Student: The target is a bacterial serine acetyltransferase: MIFLGCDIGLALPKSIFLPHPFGIVIHGNSKIGNDVVIGHQVTLGGRDLSADAPIIEDGAYLGAGAKILGGVRIGRGATVGANAVVTKDVPAGKTVVGANRLLDGKSFYALD

The starting nanobody, numbered sequentially along its chain, is: EVQLVESGGGLVQAGGSLRLSCVASGIEYESPGMAWYRQPPGNERDWVATINYDKQHYADSVKGRFTVSRDNAKNTLYLQMNSLEPEDTATYYCWDQERLIWGQGTLVTVSS

Backbone model:
Amino acid sequence: MIFLGCDIGLALPKSIFLPHPFGIVIHGNSKIGNDVVIGHQVTLGGRDLSADAPIIEDGAYLGAGAKILGGVRIGRGATVGANAVVTKDVPAGKTVVGANRLLDGKSFYALD
Amino acid sequence: EVQLVESGGGLVQAGGSLRLSCVASGIEYESPGMAWYRQPPGNERDWVATINYDKQHYADSVKGRFTVSRDNAKNTLYLQMNSLEPEDTATYYCWDQERLIWGQGTLVTVSS
């Protein structure tokens, strides 16, 4: 489905929530459970040359602008904070965020 | 300033019931997703229940005993806790998945 600048490569579950259905990109190999909230500008994408794509379990909350990449699993009821970049599994009920970090000039890339 | 304030905690005997409330103040719109967490003494904060719009999801340890609900007119999230066990002893926290804010917690003590 391509509408409102969305590119969604699979049929979404009937019970899914799109508070603001703009700028969403979902890889066709993704798996999405019921009752997931998908914020605007969320990307469920591949990683590397692999065909693997994200697995989003029931009741997960995907904050606006989150980038969830590769064959990672977002567990039941997990929260992905706004604009978080997620390349590792998030256990059920856990939260991952992209919090600000003050840079001291030592490392542009020290995000982990 | 947005705040979440939990109430309804207390001392209860095993097998008893409690209803927790979480009132959100200073919000200009309702969060699509809210959740309850609990932190047992000396342990990490564990997911209890999530409500995305009107759809509920529960941790296995509370399924069938706890019910999450909300009253959007009052900006209040509820947790009905039945058949309480000593293992349910914890500080219970309200979580706003959109705004990434916690309440201050309400203590529930379940005596054997």
């Amino acid at each position: 489905m391509i509408f409102l600048g969305c590119d969604i490569g699979l049929a979404l579950p009937k019970s899914i929530f799109l508070p603001h259905p703009f700028g969403i990109v979902i890889h066709g190999n993704s798996k999405i459970g019921n009752d997931v909230v998908i914020g605007h500008q969320v990307t469920l994408g591949g990683r590397d040359l692999s065909a693997d794509a994200p697995i989003i379990e029931d009741g997960a909350y995907l904050g606006a602008g989150a980038k969830i990449l590769g064959g990672v699993r977002i567990g039941r009821g997990a929260t992905v904070g706004a604009n978080a970049v997620v390349t590792k599994d998030v256990p059920a009920g856990k939260t991952v965020v992209g919090a600000n970090r003050l840079l001291d000039g030592k490392s542009f890339y020290a995000l982990d | 300033e947005v705040q979440l304030v939990e109430s309804g905690g207390g001392l209860v005997q095993a097998g008893g019931s409690l209803r927790l409330s979480c009132v959100a103040s200073g919000i200009e719109y309702e969060s699509p997703g809210m959740a309850w967490y609990r932190q047992p003494p000396g342990n990490e904060r564990d997911w209890v229940a999530t409500i995305n719009y009107d759809k509920q999801h529960y941790a296995d340890s509370v399924k069938g005993r706890f019910t999450v609900s909300r009253d959007n007119a009052k900006n209040t999230l509820y947790l009905q806790m039945n058949s309480l066990e000593p293992e349910d002893t914890a500080t219970y926290y309200c979580w706003d998945q959109e705004r990434l804010i916690w309440g201050q917690g309400t203590l529930v003590t379940v005596s054997s």

All structures and binding changes here are computed by a model that judges each variant's interface, and none is measured.

How does the design with N52R, in CDR2, fare?

Tutor: Computed binding goes down sharply. The binder's N52 rests against the target's F17 and V37 and hydrogen bonds to the backbone of D35 and G59. Arginine is probably too long to fit that close to the main chain, though the variant has no reliable pose to check. The starting design remains the reference.

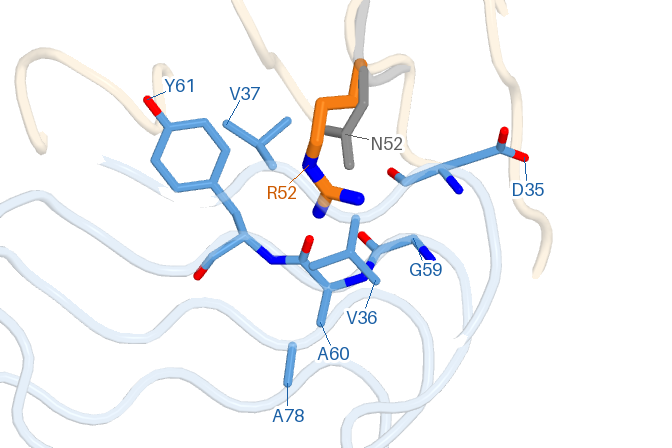
N52R laid onto the earlier pose near target D35, V37 and G59, with the old side chain gray, the new one orange and target residues blue. Here and below, any dashes link polar atoms that lie close in one sampled model; the description keeps to bonds found in a majority of the models.

Student: What about its neighbor, with Y53L?

Tutor: That design ranks far worse. The binder's Y53 lies against F17 and V37, a hydrophobic patch on the target. The model cannot place the leucine variant with confidence, but a smaller, branched side chain may cover the patch less well than a flat ring.

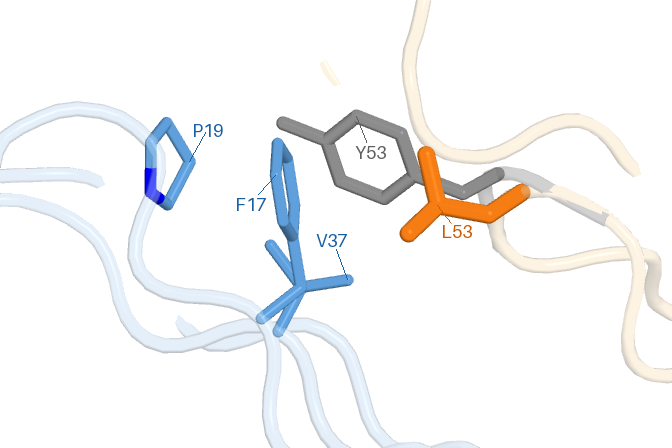
Y53L beside target F17, P19 and V37.

Student: And a polar residue there, Y53Q?

Tutor: Predicted affinity is again much lower, and the pose is uncertain. Glutamine offers a polar amide to the target's nonpolar F17 and V37. Taken with leucine, this suggests that the aromatic ring matters, beyond just length or hydrophobicity.

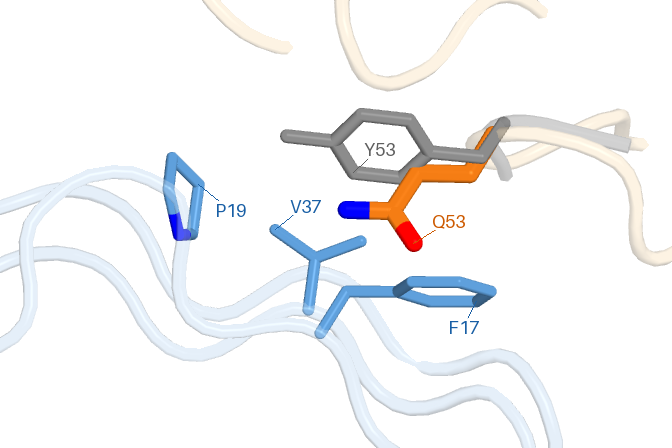
Y53Q laid onto the earlier pose near target F17, P19 and V37.

Student: What does H57F do, further along CDR2?

Tutor: It is predicted to be very harmful. The binder's H57 hydrogen bonds to the target's D35 and sits against D35, D58 and G59. Phenylalanine keeps a ring but cannot make that bond, and would put a greasy group beside two carboxylates. That is an inference, since no dependable pose emerges.

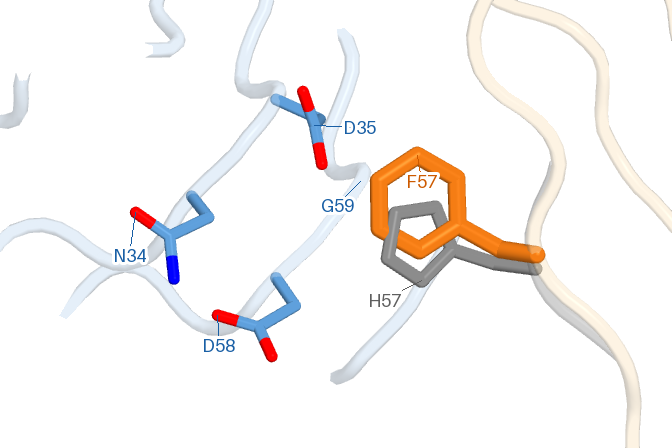
H57F near target D35, D58 and G59.

Student: How does K55Q compare with the reference?

Tutor: It ranks far worse, with no clear binding pose. K55, also in CDR2, leans on the target's F17 and D35. Lysine's carbon chain suits an aromatic ring, and its positive charge may suit this acidic area, although no salt bridge is modelled. Glutamine is shorter and neutral.

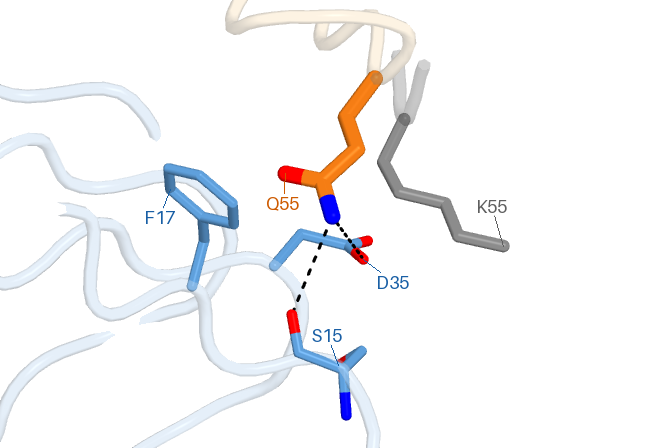
K55Q near target S15, F17 and D35.

Student: And K55N?

Tutor: Computed binding goes down, though less steeply, and the pose is again unreliable. Asparagine also lacks the reach and charge that lysine brings to the target's F17 and D35. The contacts don't explain why it costs less than glutamine.

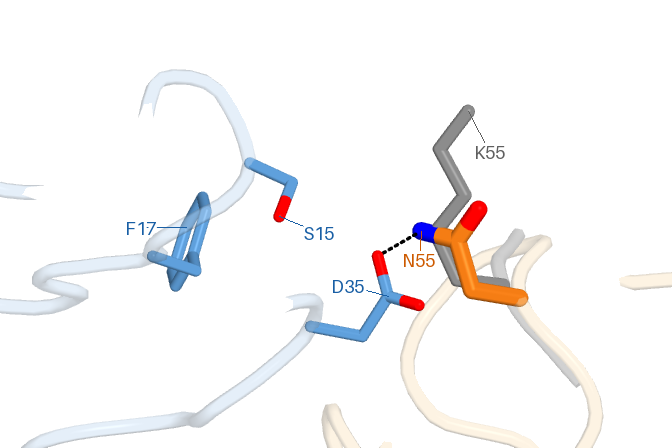
K55N near target S15, F17 and D35.

Student: What happens with H57N?

Tutor: It is predicted to improve binding. Asparagine keeps the hydrogen bond to the target's D35 and the contact with D58, while pressing less on D35 and G59. A compact donor may fit here more easily than a ring. Elsewhere, the binder's framework E44 gains a salt bridge with the target's K94, while the binder's Q97 and L100 lose their packing on T79 and G81, respectively, so the gain may not be purely local. This design becomes the reference.

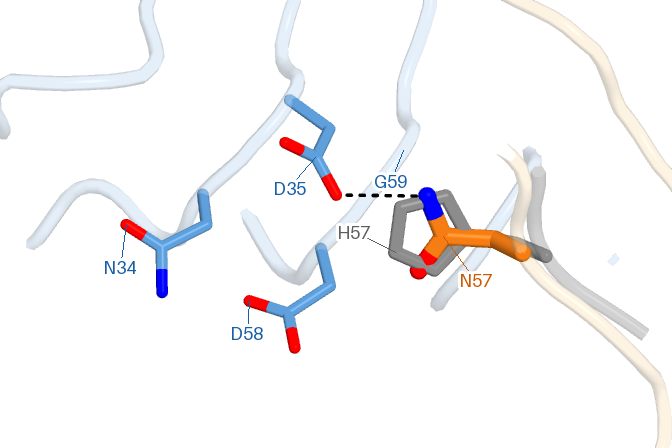
H57N near target D35, D58 and G59.

Student: With N57 in place, what does D54I do?

Tutor: Predicted affinity is much lower. The binder's D54, in CDR2, only grazes the target's F17, and the variant has no trustworthy pose, so contacts explain little. Aspartate often stabilizes tight turns that suit isoleucine poorly, and it may help hold the binder's Y53 and K55 in position.

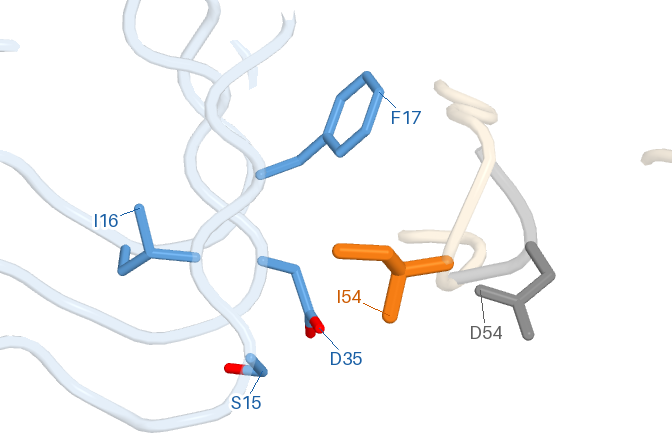
D54I near target S15, F17 and D35.

Student: Over in CDR3, how about L100Y?

Tutor: The design ranks worse. L100 only brushes the target's T79, G81 and V97, whereas tyrosine settles on G81 and hydrogen bonds to the backbone of A82. Meanwhile, the binder's W95 loses its hydrogen bond to T79 and its contact with T95. The larger ring may shift how CDR3 sits, so new contacts need not mean a net gain.

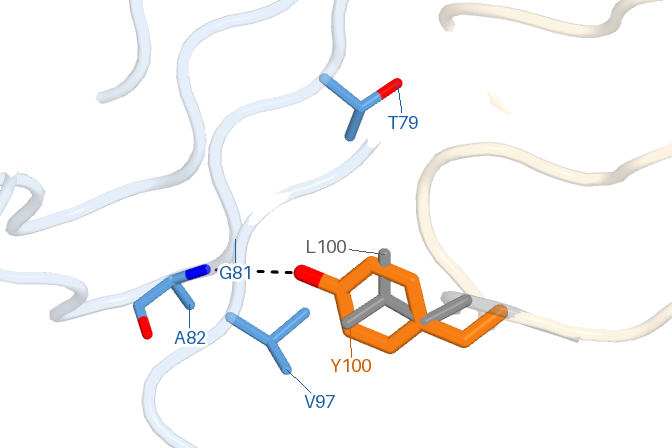
L100Y near target T79, G81, A82 and V97.

Student: What comes of N57Q?

Tutor: It is predicted to impair binding severely, and the model settles on no firm pose. Glutamine has the same amide that N57 uses to bond with the target's D35, but one carbon further out. Histidine and asparagine can both place a donor nitrogen closer to the backbone, so reach probably matters.

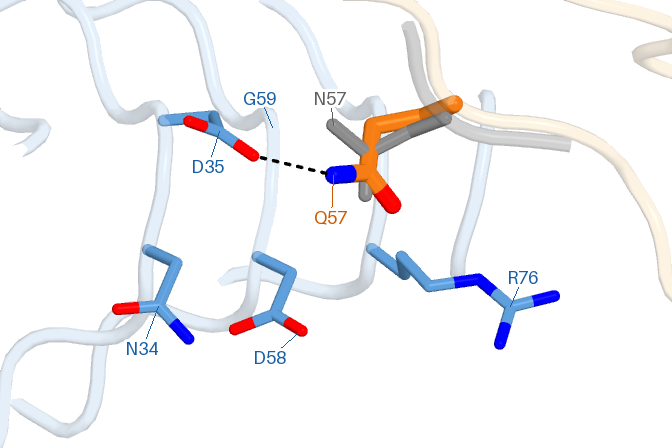
N57Q near target D35, D58, G59 and R76.

Student: And G33M, in CDR1?

Tutor: Computed binding drops steeply. The binder's G33 makes only faint contact with the target's Y61. With no credible pose for the variant, I can only infer that methionine crowds the interface or disturbs a backbone shape that depends on glycine.

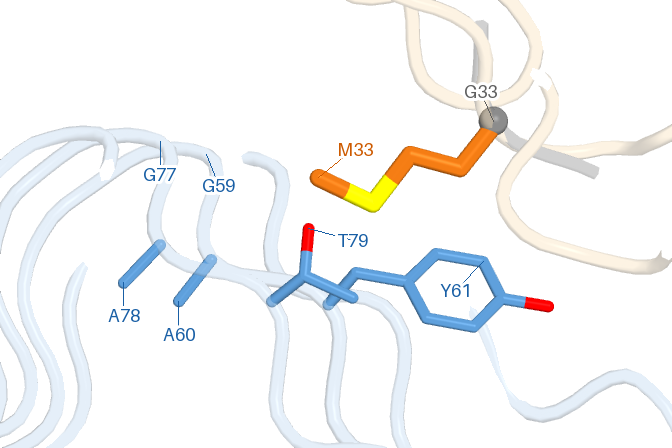
G33M laid onto the earlier pose near target G59, Y61, G77 and T79.

Student: How does Y58N rank?

Tutor: Far worse, and without a convincing pose. The binder's Y58, in CDR2, hydrogen bonds to the target's R76 through its backbone, which asparagine could also do. That contact therefore doesn't explain the loss. The ring may support the nanobody's own structure.

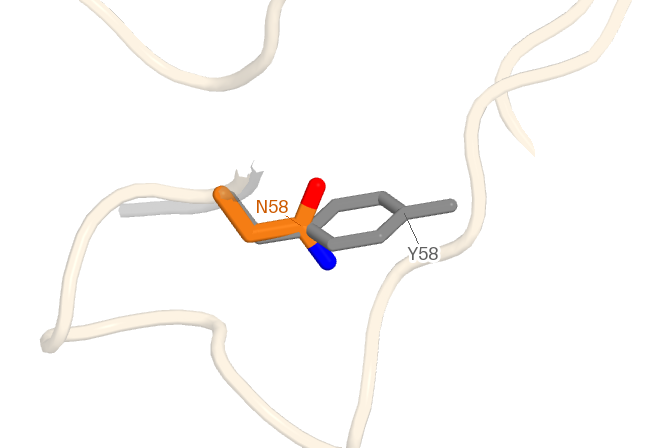
Y58N, with no target residue close enough to be drawn.

Student: What about E98Y, in CDR3?

Tutor: It is predicted to be harmless, ranking about the same. E98 hydrogen bonds to the target's Y61, which the new tyrosine hardly reaches, while the binder's N52 picks up a bond to the backbone of the target's A60. Either the changes offset each other or the lost bond matters little. The reference keeps E98.

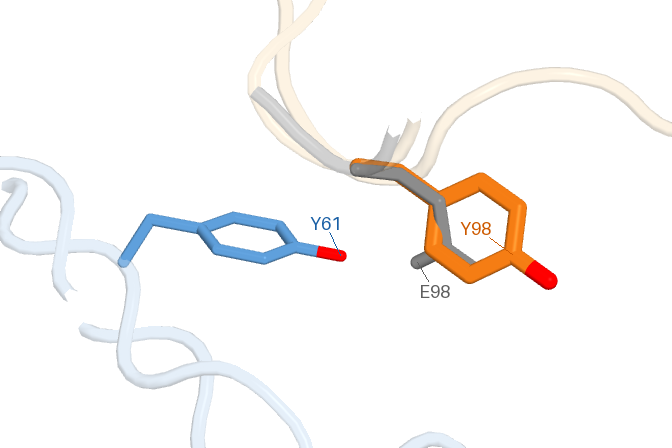
E98Y beside target Y61.

Student: What is the effect of P32L?

Tutor: This CDR1 edit is predicted to be very harmful. The binder's P32 sits against the ring of the target's Y61. Proline pairs well with aromatic rings and stiffens its own loop. Leucine is bulkier and more flexible, so it may spoil both roles, though its pose is too uncertain to tell.

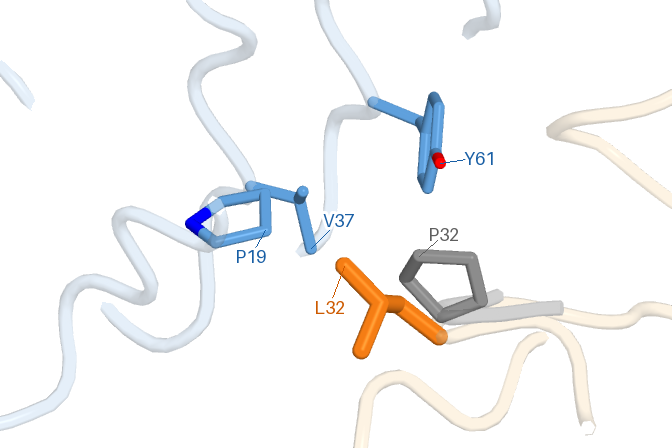
P32L near target P19, V37 and Y61.

Student: And W95L, at the base of CDR3?

Tutor: Predicted affinity is higher. Tryptophan hydrogen bonds to the target's T79 and lies against T95, and leucine only skims both. However, the binder's P32 gains contacts with the target's P19 and V37, and its N52 gains a bond to the backbone of A60. Removing bulk plausibly lets CDR1 and CDR2 seat more closely. The reference now carries H57N and W95L.

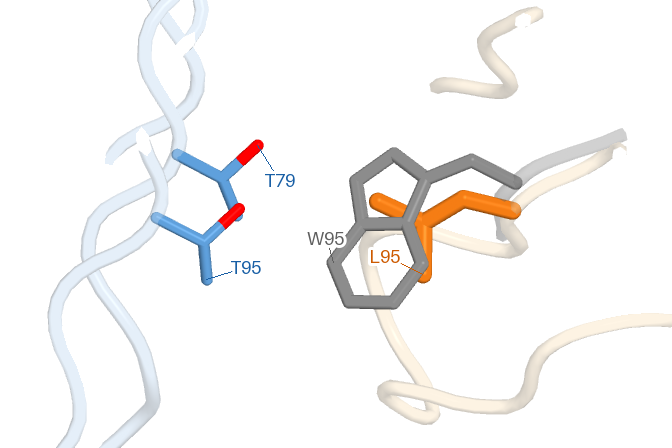
W95L near target T79 and T95.

Student: On that reference, how does N57F do?

Tutor: It ranks far worse, with no reliable pose. Here N57 bonds to the target's D35 and touches D58 and G59. Phenylalanine fares poorly whether it replaces histidine or asparagine, which supports the idea that this acidic spot wants a hydrogen bond donor.

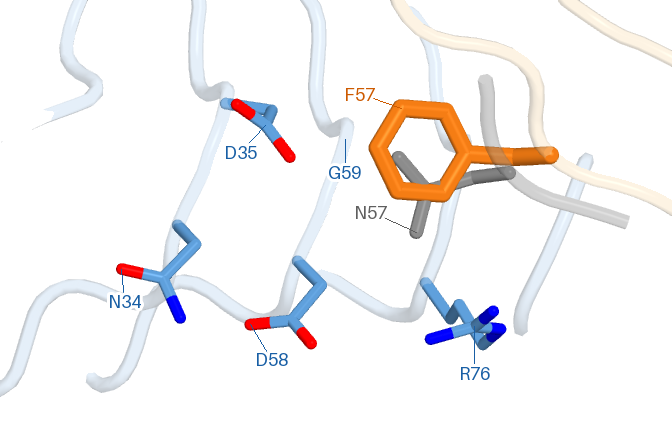
N57F near target D35, D58, G59 and R76.

Student: What does N52L give?

Tutor: A large fall in computed binding. The binder's N52 now bonds to the target's backbone at D35, G59 and A60, besides touching F17 and V37. Leucine is similar in size but its side chain cannot make those bonds. Its pose is unresolved, but together with arginine it suggests that the site needs a residue both small and polar.

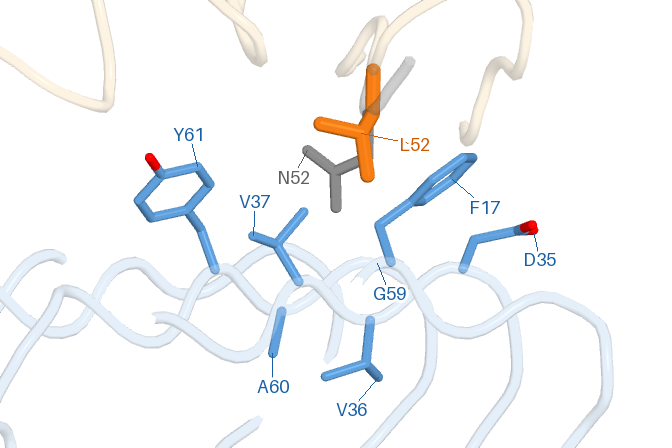
N52L near target F17, D35, V37, G59 and A60.

Student: How about Q97V, in CDR3?

Tutor: It is predicted to impair binding badly. The binder's Q97 lies against the target's Y61 and T79 and hydrogen bonds to T79. The model gives no firm placement for the variant, but valine is probably too short to fill that space, and its side chain cannot hydrogen bond.

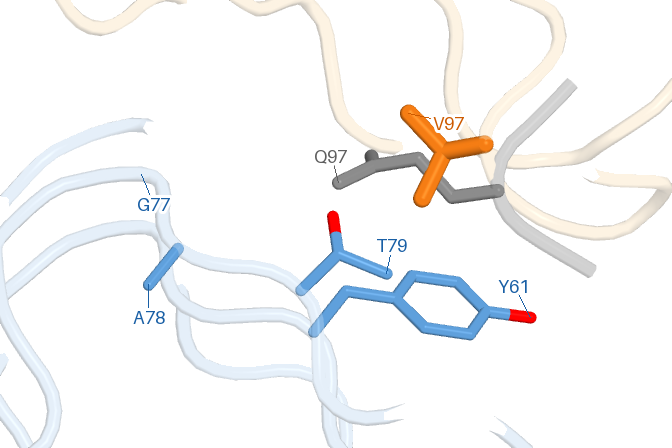
Q97V near target Y61, G77, A78 and T79.

Student: And Q97R?

Tutor: Computed binding goes up sharply. Arginine keeps the contact with the target's Y61 and the bond to T79, and adds hydrogen bonds to the backbone of G59, G77 and A78. Its length and several donor groups seem well suited to the backbone oxygens of these loops, which valine could not engage. The binder's T50 also comes to rest on G77, while its P32 loses contact with the target's V37. This design becomes the reference.

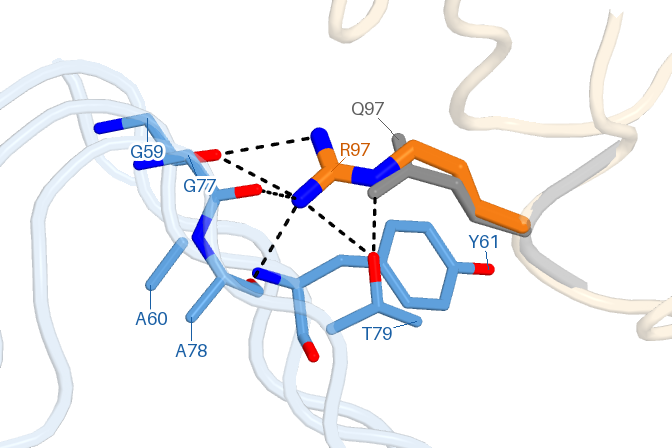
Q97R near target G59, Y61, G77, A78 and T79.

Student: Which design is best overall?

Tutor: The one combining H57N, W95L and Q97R. It ranks far better than the start, and its interface is predicted with confidence.

Its sequence is: EVQLVESGGGLVQAGGSLRLSCVASGIEYESPGMAWYRQPPGNERDWVATINYDKQNYADSVKGRFTVSRDNAKNTLYLQMNSLEPEDTATYYCLDRERLIWGQGTLVTVSS

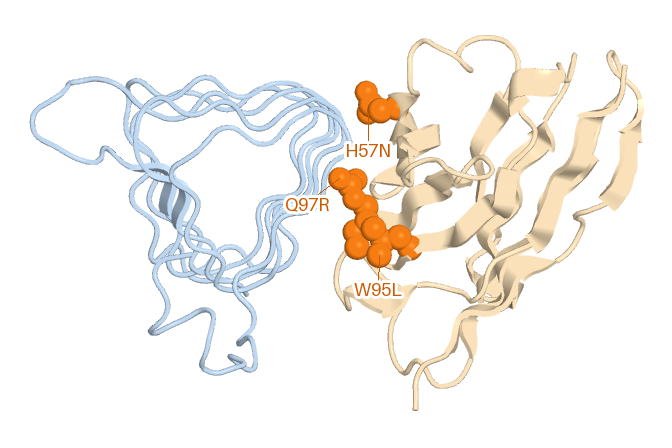
The whole final complex, with the target pale blue, the binder pale orange and the side chains that differ from the start as orange spheres.

Student: So what does this target want from a binder?

Tutor: The predictions favor polar side chains of the right length to bond with its loops. On the binder, that means a long donor, R97, reaching the target's T79 and its backbone at G59, G77 and A78, and a short one, N52, for the backbone at D35, G59 and A60. They also favor compact N57 beside the target's D35.

Around those bonds, they favor the binder's aromatic Y53 on the target's F17 and V37, its long, positive K55 by F17 and D35, and its rigid P32 against P19 and Y61. The framework contributes too in the model: Y37 and W47 meet the target's G93, while E44 and D60 form salt bridges with K94 and R76, though no edit tests them.

The predictions argue against nonpolar residues at binder positions 52, 57 and 97, longer ones at 52 and 57, and added bulk at 32, 33 and 100. They favor keeping D54 and Y58 despite their sparse contacts, and they tolerate tyrosine at 98. At 95 they prefer leucine to tryptophan, so giving up a local contact can pay if the rest of the interface fits better.